The target is a DUF4142 domain-containing protein from Nostoc, or possibly one domain of it. The binding site is a largely helical surface, with adjoining loops, that mixes acidic and hydrophobic side chains.

Target sequence: MHEVSKQTIETAQKHAQKSIEHSKEVQELGKSLQTDDQIEPEQKERIEAYGETMHEHAQKFEELAHRLIKDPSTDVFSEVVEEHIKVNQAHIEATKEFQKIEPPA

The binder is a nanobody, which starts as: QVQLVESGGGLVQPGGSLRLSCAASRSIRGINSVGWYRQAPGKERESVASHKVGRPIKYADSVKGRFTISRDNAKNTVYLQMNSLKPEDTAVYYCTTRYLFEEEESWGQGTQVTVSS

Folding the sequences together gives this model.
């Protein structure tokens, strides 16, 4: 009645693991660009900030997905969804920053 | 929708060198992974070199120590330096890239490398 299915729990854990991987990719790509003189310092700062935010919420998402194993309530699941949304929001902002980078003339 | 164009292939004697280039229509600064594949006549396509940002470069055992993958963000180009070429390196070579947040790799049309006396 107030519990989510085993399939929902497994899906949440797979998505959380993927979110962790994607956040690390954002952070590593941002790090590789720190020495690129053709990228504005402010853009480098935004990319780094979005990567850190994405990773922070991906970690919270993963922690909550594990908690869902022990407490498969819809209340815990609502927290899982909230953190997943925050990961996705940071992901979108990071993507926008990378898409602004144009090829050399 | 990125377009990739390989160049630098050709005919070379055993022991020779070639540098393959892969020019991209979008900034390569957003590329999460790059790779080079090859396909010889009658054989399956195989990975030659690949690099995911933040991870070690991977080379096929048959080319390790002879081939070097690299990139130049300012020139918007990915490279494959091929040294000590052997007849078994004869193949069509393909450049691949995956931009951050894309699910699928983009591929070029390929460039022929022929190693023969």
């Amino acid at each position: 009645m107030h519990e989510v299915s085993k399939q929902t729990i497994e899906t949440a854990q797979k998505h959380a693991q993927k979110s962790i991987e994607h956040s690390k990719e954002v952070q590593e790509l941002g790090k590789s660009l720190q020495t690129d003189d053709q990228i504005e310092p402010e853009q480098k700062e935004r990319i780094e900030a979005y990567g850190e935010t994405m990773h922070e919420h991906a970690q919270k998402f993963e922690e909550l997905a594990h908690r869902l194993i022990k407490d498969p309530s819809t209340d815990v699941f609502s927290e899982v969804v909230e953190e997943h949304i925050k990961v996705n929001q940071a992901h979108i902002e990071a993507t926008k920053e990378f898409q602004k980078i144009e090829p050399p003339a | 929708q990125v377009q990739l164009v390989e160049s630098g292939g050709g005919l070379v004697q055993p022991g020779g060198s070639l540098r393959l280039s892969c020019a991209a229509s979008r900034s390569i600064r957003g590329i999460n992974s790059v790779g080079w594949y090859r396909q010889a006549p009658g054989k399956e396509r195989e990975s030659v070199a690949s690099h995911k940002v933040g991870r070690p470069i991977k080379y096929a055992d048959s080319v390790k120590g002879r081939f070097t993958i690299s990139r130049d963000n300012a020139k918007n180009t990915v490279y494959l330096q091929m040294n000590s070429l052997k007849p078994e390196d004869t193949a069509v070579y393909y450049c691949t890239t995956r931009y951050l947040f894309e699910e699928e790799e983009s591929w070029g049309q390929g460039t022929q490398v022929t190693v023969s006396s």

Numbering is sequential along each chain rather than by an antibody scheme. All structures and binding outcomes here come from computation, not from measurement.

Binder Arg29, in CDR1, lies against target Leu33, Ile39 and Ile101 and forms a salt bridge with Asp36. Following Arg29→Tyr, how does predicted binding compare with that of the current lead, the starting design?

Result: It is worse. The variant has no reliable pose. Tyrosine offers hydrophobic surface, but probably cannot make up for the lost charge pairing.

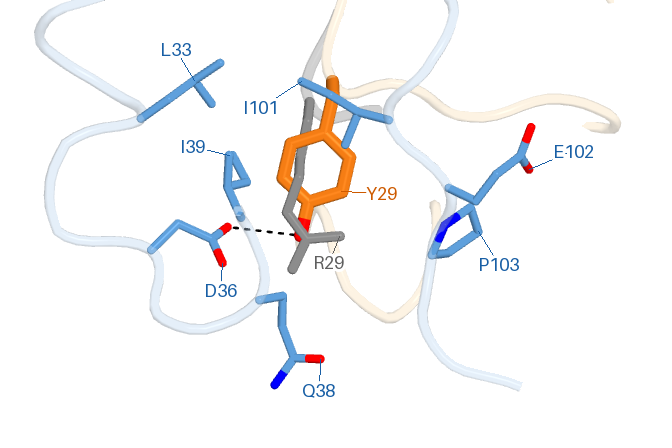
Arg29→Tyr near target Leu33, Asp36, Ile39 and Ile101, with the old side chain gray, the new one orange and target residues blue. Here and below, any dashes link polar atoms that lie close in one sampled model; the description keeps to bonds found in a majority of the models.

If Arg29→Gln went in instead, at the same spot beside target Asp36, would the modelled complex be more or less stable?

Result: Much less stable, again with an uncertain pose. Glutamine can donate hydrogen bonds but is shorter and neutral, suggesting that polarity alone is insufficient.

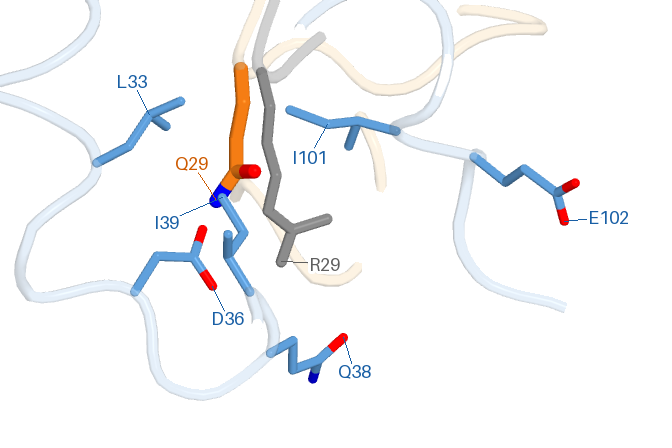
Arg29→Gln, laid onto the earlier design's pose, with target Leu33, Asp36, Ile39 and Ile101.

Binder Arg55, in CDR2, makes no consistent target contact. Claim: Arg55→Gly is predicted to bind better than the current lead. Agree or disagree?

Result: Disagree; it is about equal and is not kept. Gly55 makes no consistent contact either, and a new hydrogen bond from binder Asn73 to target Asp36 brings no clear benefit.

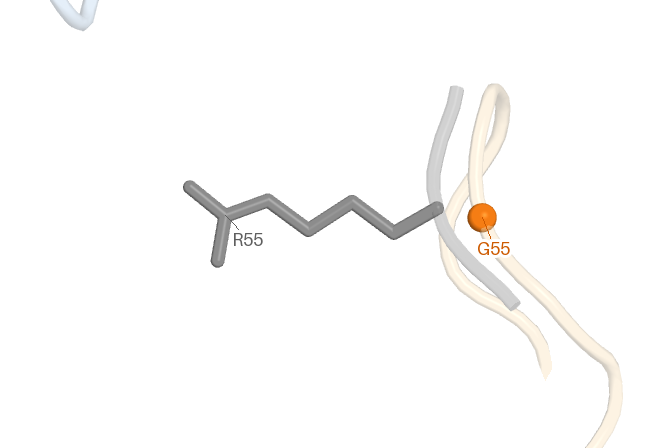
Arg55→Gly, with no target residue close enough to draw.

Binder Asn32, in CDR1, only grazes target Glu25. Is the Asn32→Ala candidate expected to bind less or more avidly than the current lead?

Result: Far more avidly, and it becomes the current lead. Ala32 still just grazes Glu25, while binder Lys52 loses its salt bridge to that residue. These contacts do not explain the gain; a smaller side chain may let the loop settle more comfortably.

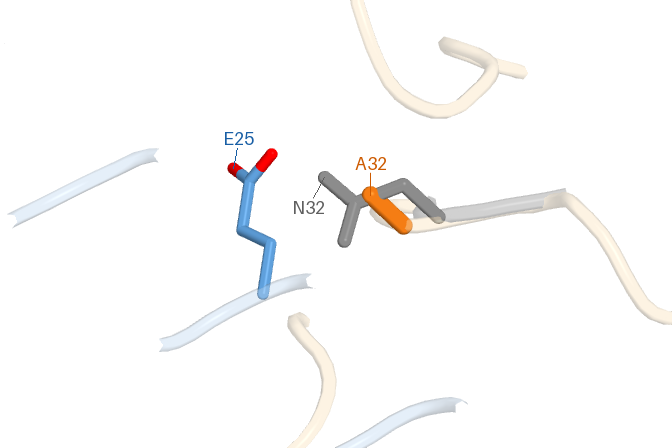
Asn32→Ala beside target Glu25.

Binder Gly54, in CDR2, brushes target Glu28. Following Gly54→Arg, how does predicted binding compare with that of the current lead?

Result: It is far worse, with no dependable pose. A positive charge looks attractive near glutamate, but arginine's length may be hard to accommodate here.

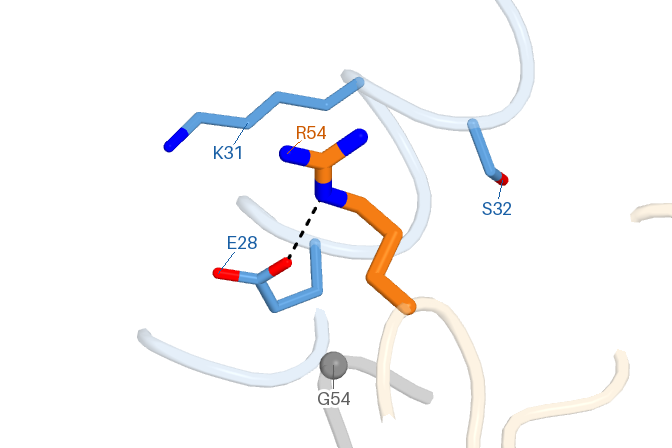
Gly54→Arg near target Glu28, Lys31 and Ser32.

Binder Gly30, in CDR1, lightly touches target Leu29 and Phe98. With Gly30→Arg, would the modelled complex be more or less stable?

Result: Less stable. Arg30 rests against Phe98, and binder Phe101 reaches target His22. Despite these contacts, a long, charged side chain seems ill suited to this hydrophobic spot.

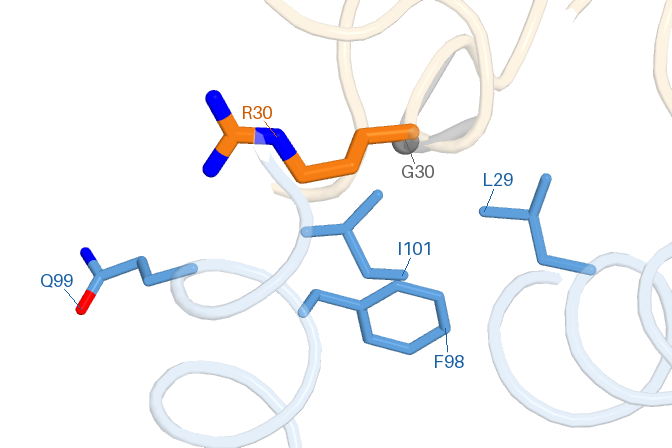
Gly30→Arg near target Leu29, Phe98, Gln99 and Ile101.

In the current lead, which carries Ala32, binder Arg29 retains its contacts with target Leu33, Asp36, Ile39 and Ile101 and also hydrogen-bonds to Gln38. Claim: Arg29→Gln improves predicted binding in this background. Agree or disagree?

Result: Disagree; it is far worse, and the pose is unresolved. The same loss in both backgrounds suggests that arginine's reach and charge matter regardless of position 32.

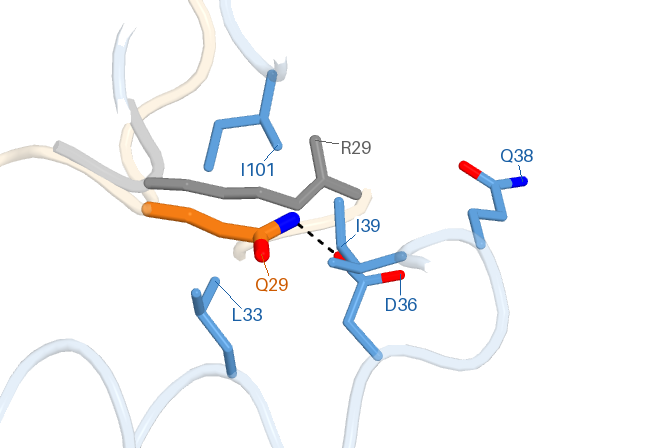
Arg29→Gln with target Leu33, Asp36, Gln38, Ile39 and Ile101.

Binder Ile31, in CDR1, makes only glancing contact with target Leu29. Is the Ile31→Val candidate expected to bind less or more avidly?

Result: More avidly, so Val31 joins Ala32 in the current lead. Its contact with Leu29 stays marginal, and binder framework residue Asn76 loses touch with target Pro103. The contacts offer no explanation, though trimming a methyl group might ease packing within CDR1.

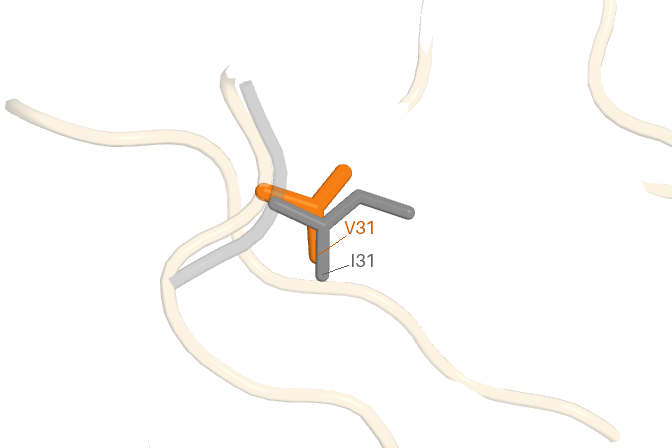
Ile31→Val, with no target residue close enough to draw.

Binder Gly30 still skims target Leu29 and Phe98. Following Gly30→Tyr, how does predicted binding compare with that of the current lead?

Result: It is far worse, and the binder cannot be placed reliably. An aromatic ring suits these neighbours chemically, so lack of room is the likelier problem.

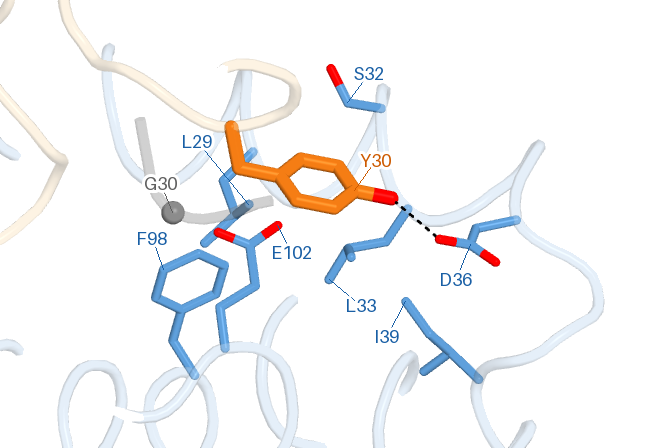
Gly30→Tyr with target residues including Leu29, Leu33 and Phe98.

If Gly30→Ala added just a methyl group beside target Leu29 and Phe98, would the modelled complex be more or less stable?

Result: About equally stable, so glycine stays. Ala30 sits against Phe98; a methyl apparently fits but earns little.

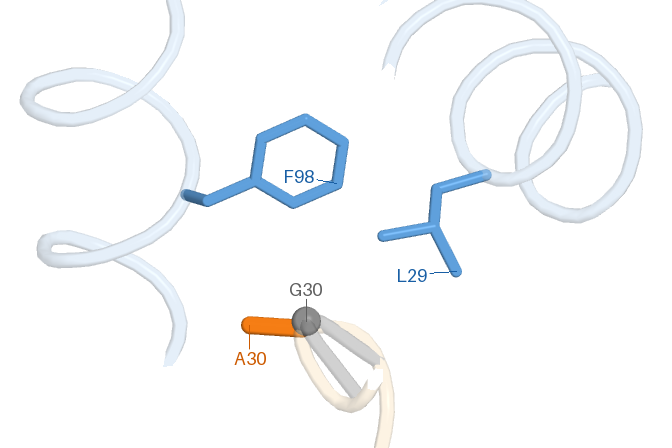
Gly30→Ala beside target Leu29 and Phe98.

Claim: Gly30→Glu, which brings a negative charge to that same light contact with target Leu29 and Phe98, improves predicted binding. Agree or disagree?

Result: Disagree; it is far worse. Glu30 meets Phe98 and binder Phe101 reaches target His22, while binder Val53 loses contact with target Glu25. With either charge and an aromatic ring all faring poorly, size looks like the common problem, perhaps compounded here by a carboxylate among hydrophobic groups.

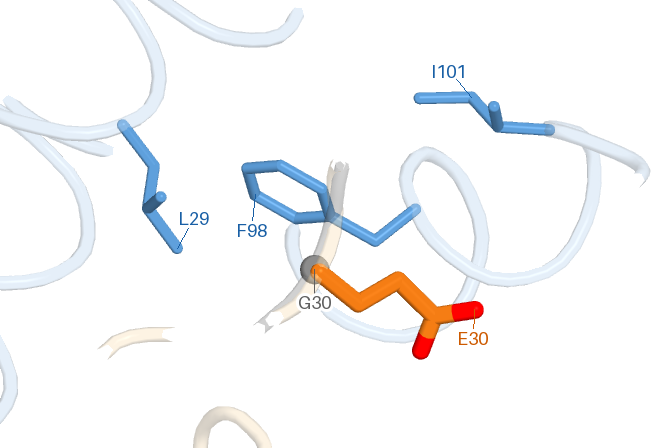
Gly30→Glu near target Leu29, Phe98 and Ile101.

Binder Lys58, in CDR2, has no lasting contact with the target. Is the Lys58→Glu candidate expected to bind less or more avidly?

Result: About equally, and it is not carried forward. Glu58 also stays clear of the target, which probably explains why reversing the charge matters so little.

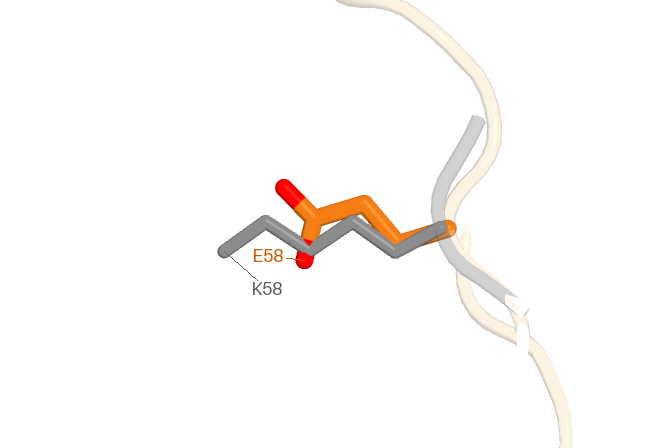
Lys58→Glu, with no target residue close enough to draw.

Binder Leu100, in CDR3, nestles against target Glu25, Val26, Leu29 and Phe98. Following Leu100→Phe, how does predicted binding compare with that of the current lead?

Result: It is far worse, with no trustworthy pose. Phenylalanine is also hydrophobic, but its larger, flat ring probably misfits a hollow that accommodates leucine.

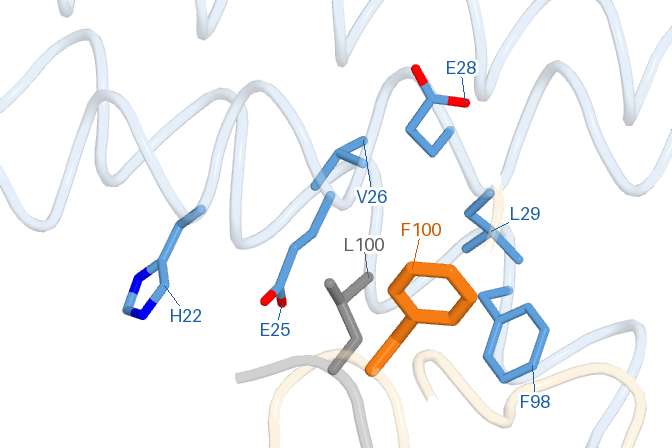
Leu100→Phe among target Glu25, Val26, Leu29 and Phe98.

Binder Ser27, in CDR1, lies against target Ile101. If Ser27→Thr went in, would the modelled complex be more or less stable?

Result: Much less stable. Thr27 keeps the Ile101 contact, so the contacts leave the loss unexplained. Threonine's branching close to the backbone may strain the loop.

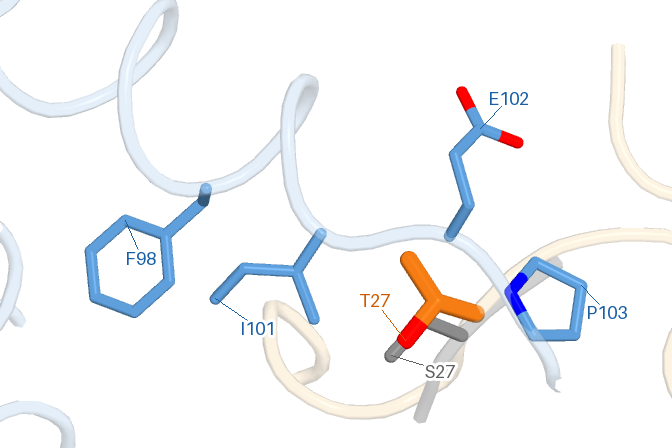
Ser27→Thr near target Phe98, Ile101, Glu102 and Pro103.

Binder Gly54 still makes only faint contact with target Glu28. Claim: Gly54→His is predicted to bind better than the current lead. Agree or disagree?

Result: Agree, and His54 joins Val31 and Ala32 in the current lead. It hydrogen-bonds to target Glu21 and lies along Lys24 and Glu25. In CDR3, binder Tyr99 gains contact with target Thr95 and hydrogen bonds to the backbone of Phe98 and Gln99. A compact, polar ring seems to fit this charged helix face in a way that arginine does not, and the Tyr99 contacts may share in the gain.

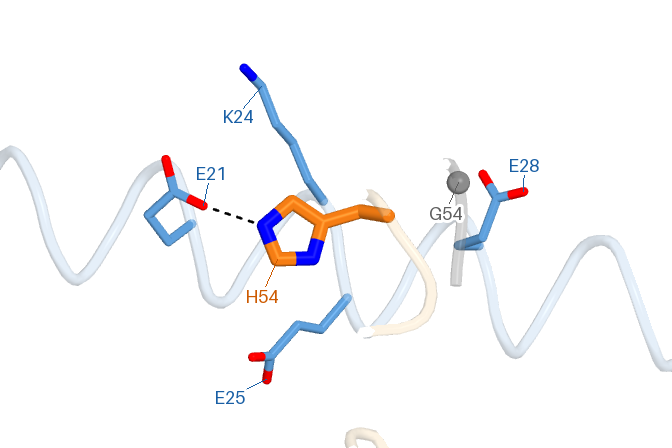
Gly54→His with target Glu21, Lys24, Glu25 and Glu28.

Binder Leu100 now sits among target Val26, Leu29, Thr95 and Phe98. Is the Leu100→Val candidate expected to bind less or more avidly?

Result: Far less avidly, and the pose shifts. Val100 touches Glu25, Val26 and Leu29, and its backbone hydrogen-bonds to target His22, but it no longer reaches Thr95 or Phe98. Binder Ser27 and Arg29 trade target Ile101 for polar contacts with Glu102, and Arg29 lets go of Gln38. Since both larger and smaller replacements lose ground, leucine's shape appears to be what holds the binder in register.

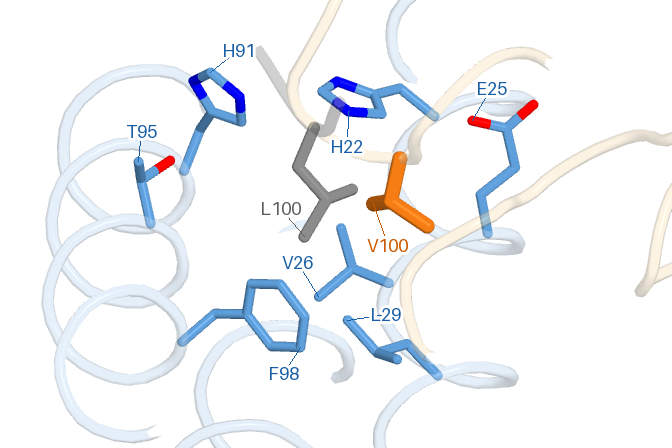
Leu100→Val with target His22, Glu25, Val26, Leu29, Thr95 and Phe98.

Binder His54 hydrogen-bonds to target Glu21 and rests along Lys24 and Glu25. Following His54→Phe, how does predicted binding compare with that of the current lead?

Result: It is far worse. Phe54 lies against target Glu28 and Lys31 instead, and contact with Glu25 passes from binder Val53 to Leu100. Phenylalanine cannot make the hydrogen bond to Glu21, suggesting that histidine's polar nitrogens matter as well as its compact ring.

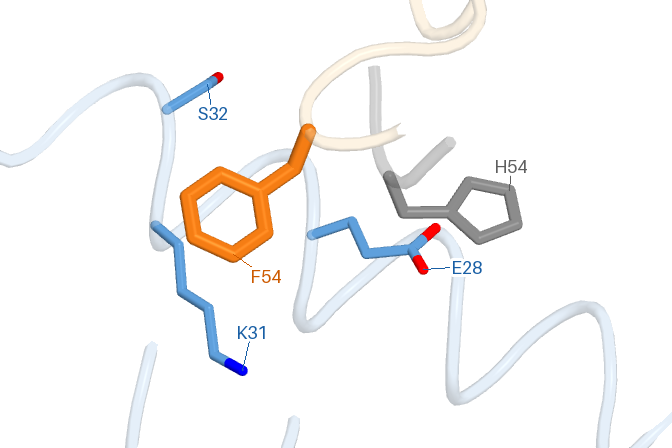
His54→Phe, with the old binder laid onto the new pose, near target Glu28, Lys31 and Ser32.

Binder Val53, in CDR2, rests on target Glu25, Glu28 and Leu29. If Val53→Gln went in, would the modelled complex be more or less stable?

Result: Much less stable, without a well-defined pose. Valine probably covers Leu29 and the nonpolar stems of the glutamates, a job for which a longer, polar side chain is poorly suited.

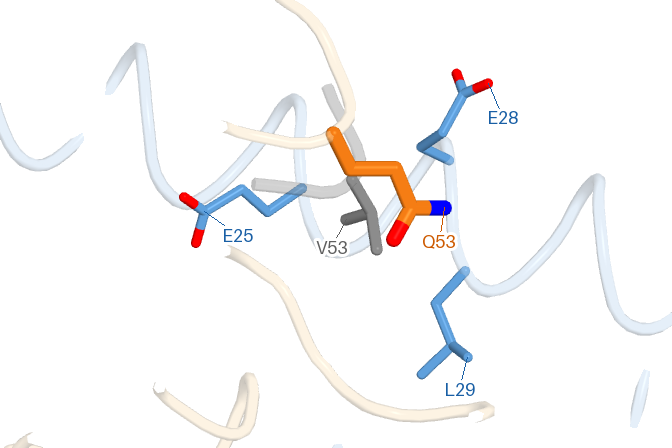
Val53→Gln beside target Glu25, Glu28 and Leu29.

The best design overall carries Ile31→Val + Asn32→Ala + Gly54→His. It is predicted to bind far better than the starting design, and its interface is modelled with confidence.

Final sequence: QVQLVESGGGLVQPGGSLRLSCAASRSIRGVASVGWYRQAPGKERESVASHKVHRPIKYADSVKGRFTISRDNAKNTVYLQMNSLKPEDTAVYYCTTRYLFEEEESWGQGTQVTVSS

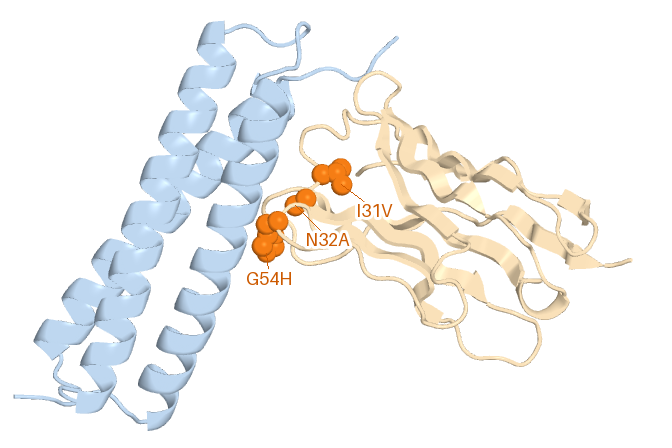
The whole final complex, with the target pale blue, the binder pale orange and the side chains that differ from the start as orange spheres.

For this target, the predictions favor closely fitted hydrophobic contacts bordered by specific polar ones. Binder Leu100 fills the space among target Val26, Leu29, Thr95 and Phe98, with binder Val53 covering Leu29 nearby. Binder Arg29 pairs with target Asp36 while lying across Leu33, Ile39 and Ile101, and a compact hydrogen-bonding ring, His54, reaches target Glu21.

Other binder residues support the final model. Arg98 forms a salt bridge with target Glu25, Tyr99 bonds to the backbone of target Phe98 and Gln99, and Phe101 contacts target His91, Ile92 and Thr95, although no candidate tests these positions. Binder Arg55, dispensable in the starting design, now pairs with target Glu21, so its role may have changed.

In the binder's CDR1, the predictions favor small side chains: serine at 27, glycine or alanine at 30, valine at 31 and alanine at 32. They argue against neutral replacements for Arg29, branching at 27, bulk at 30, glutamine at 53, arginine or phenylalanine at 54, and resizing Leu100.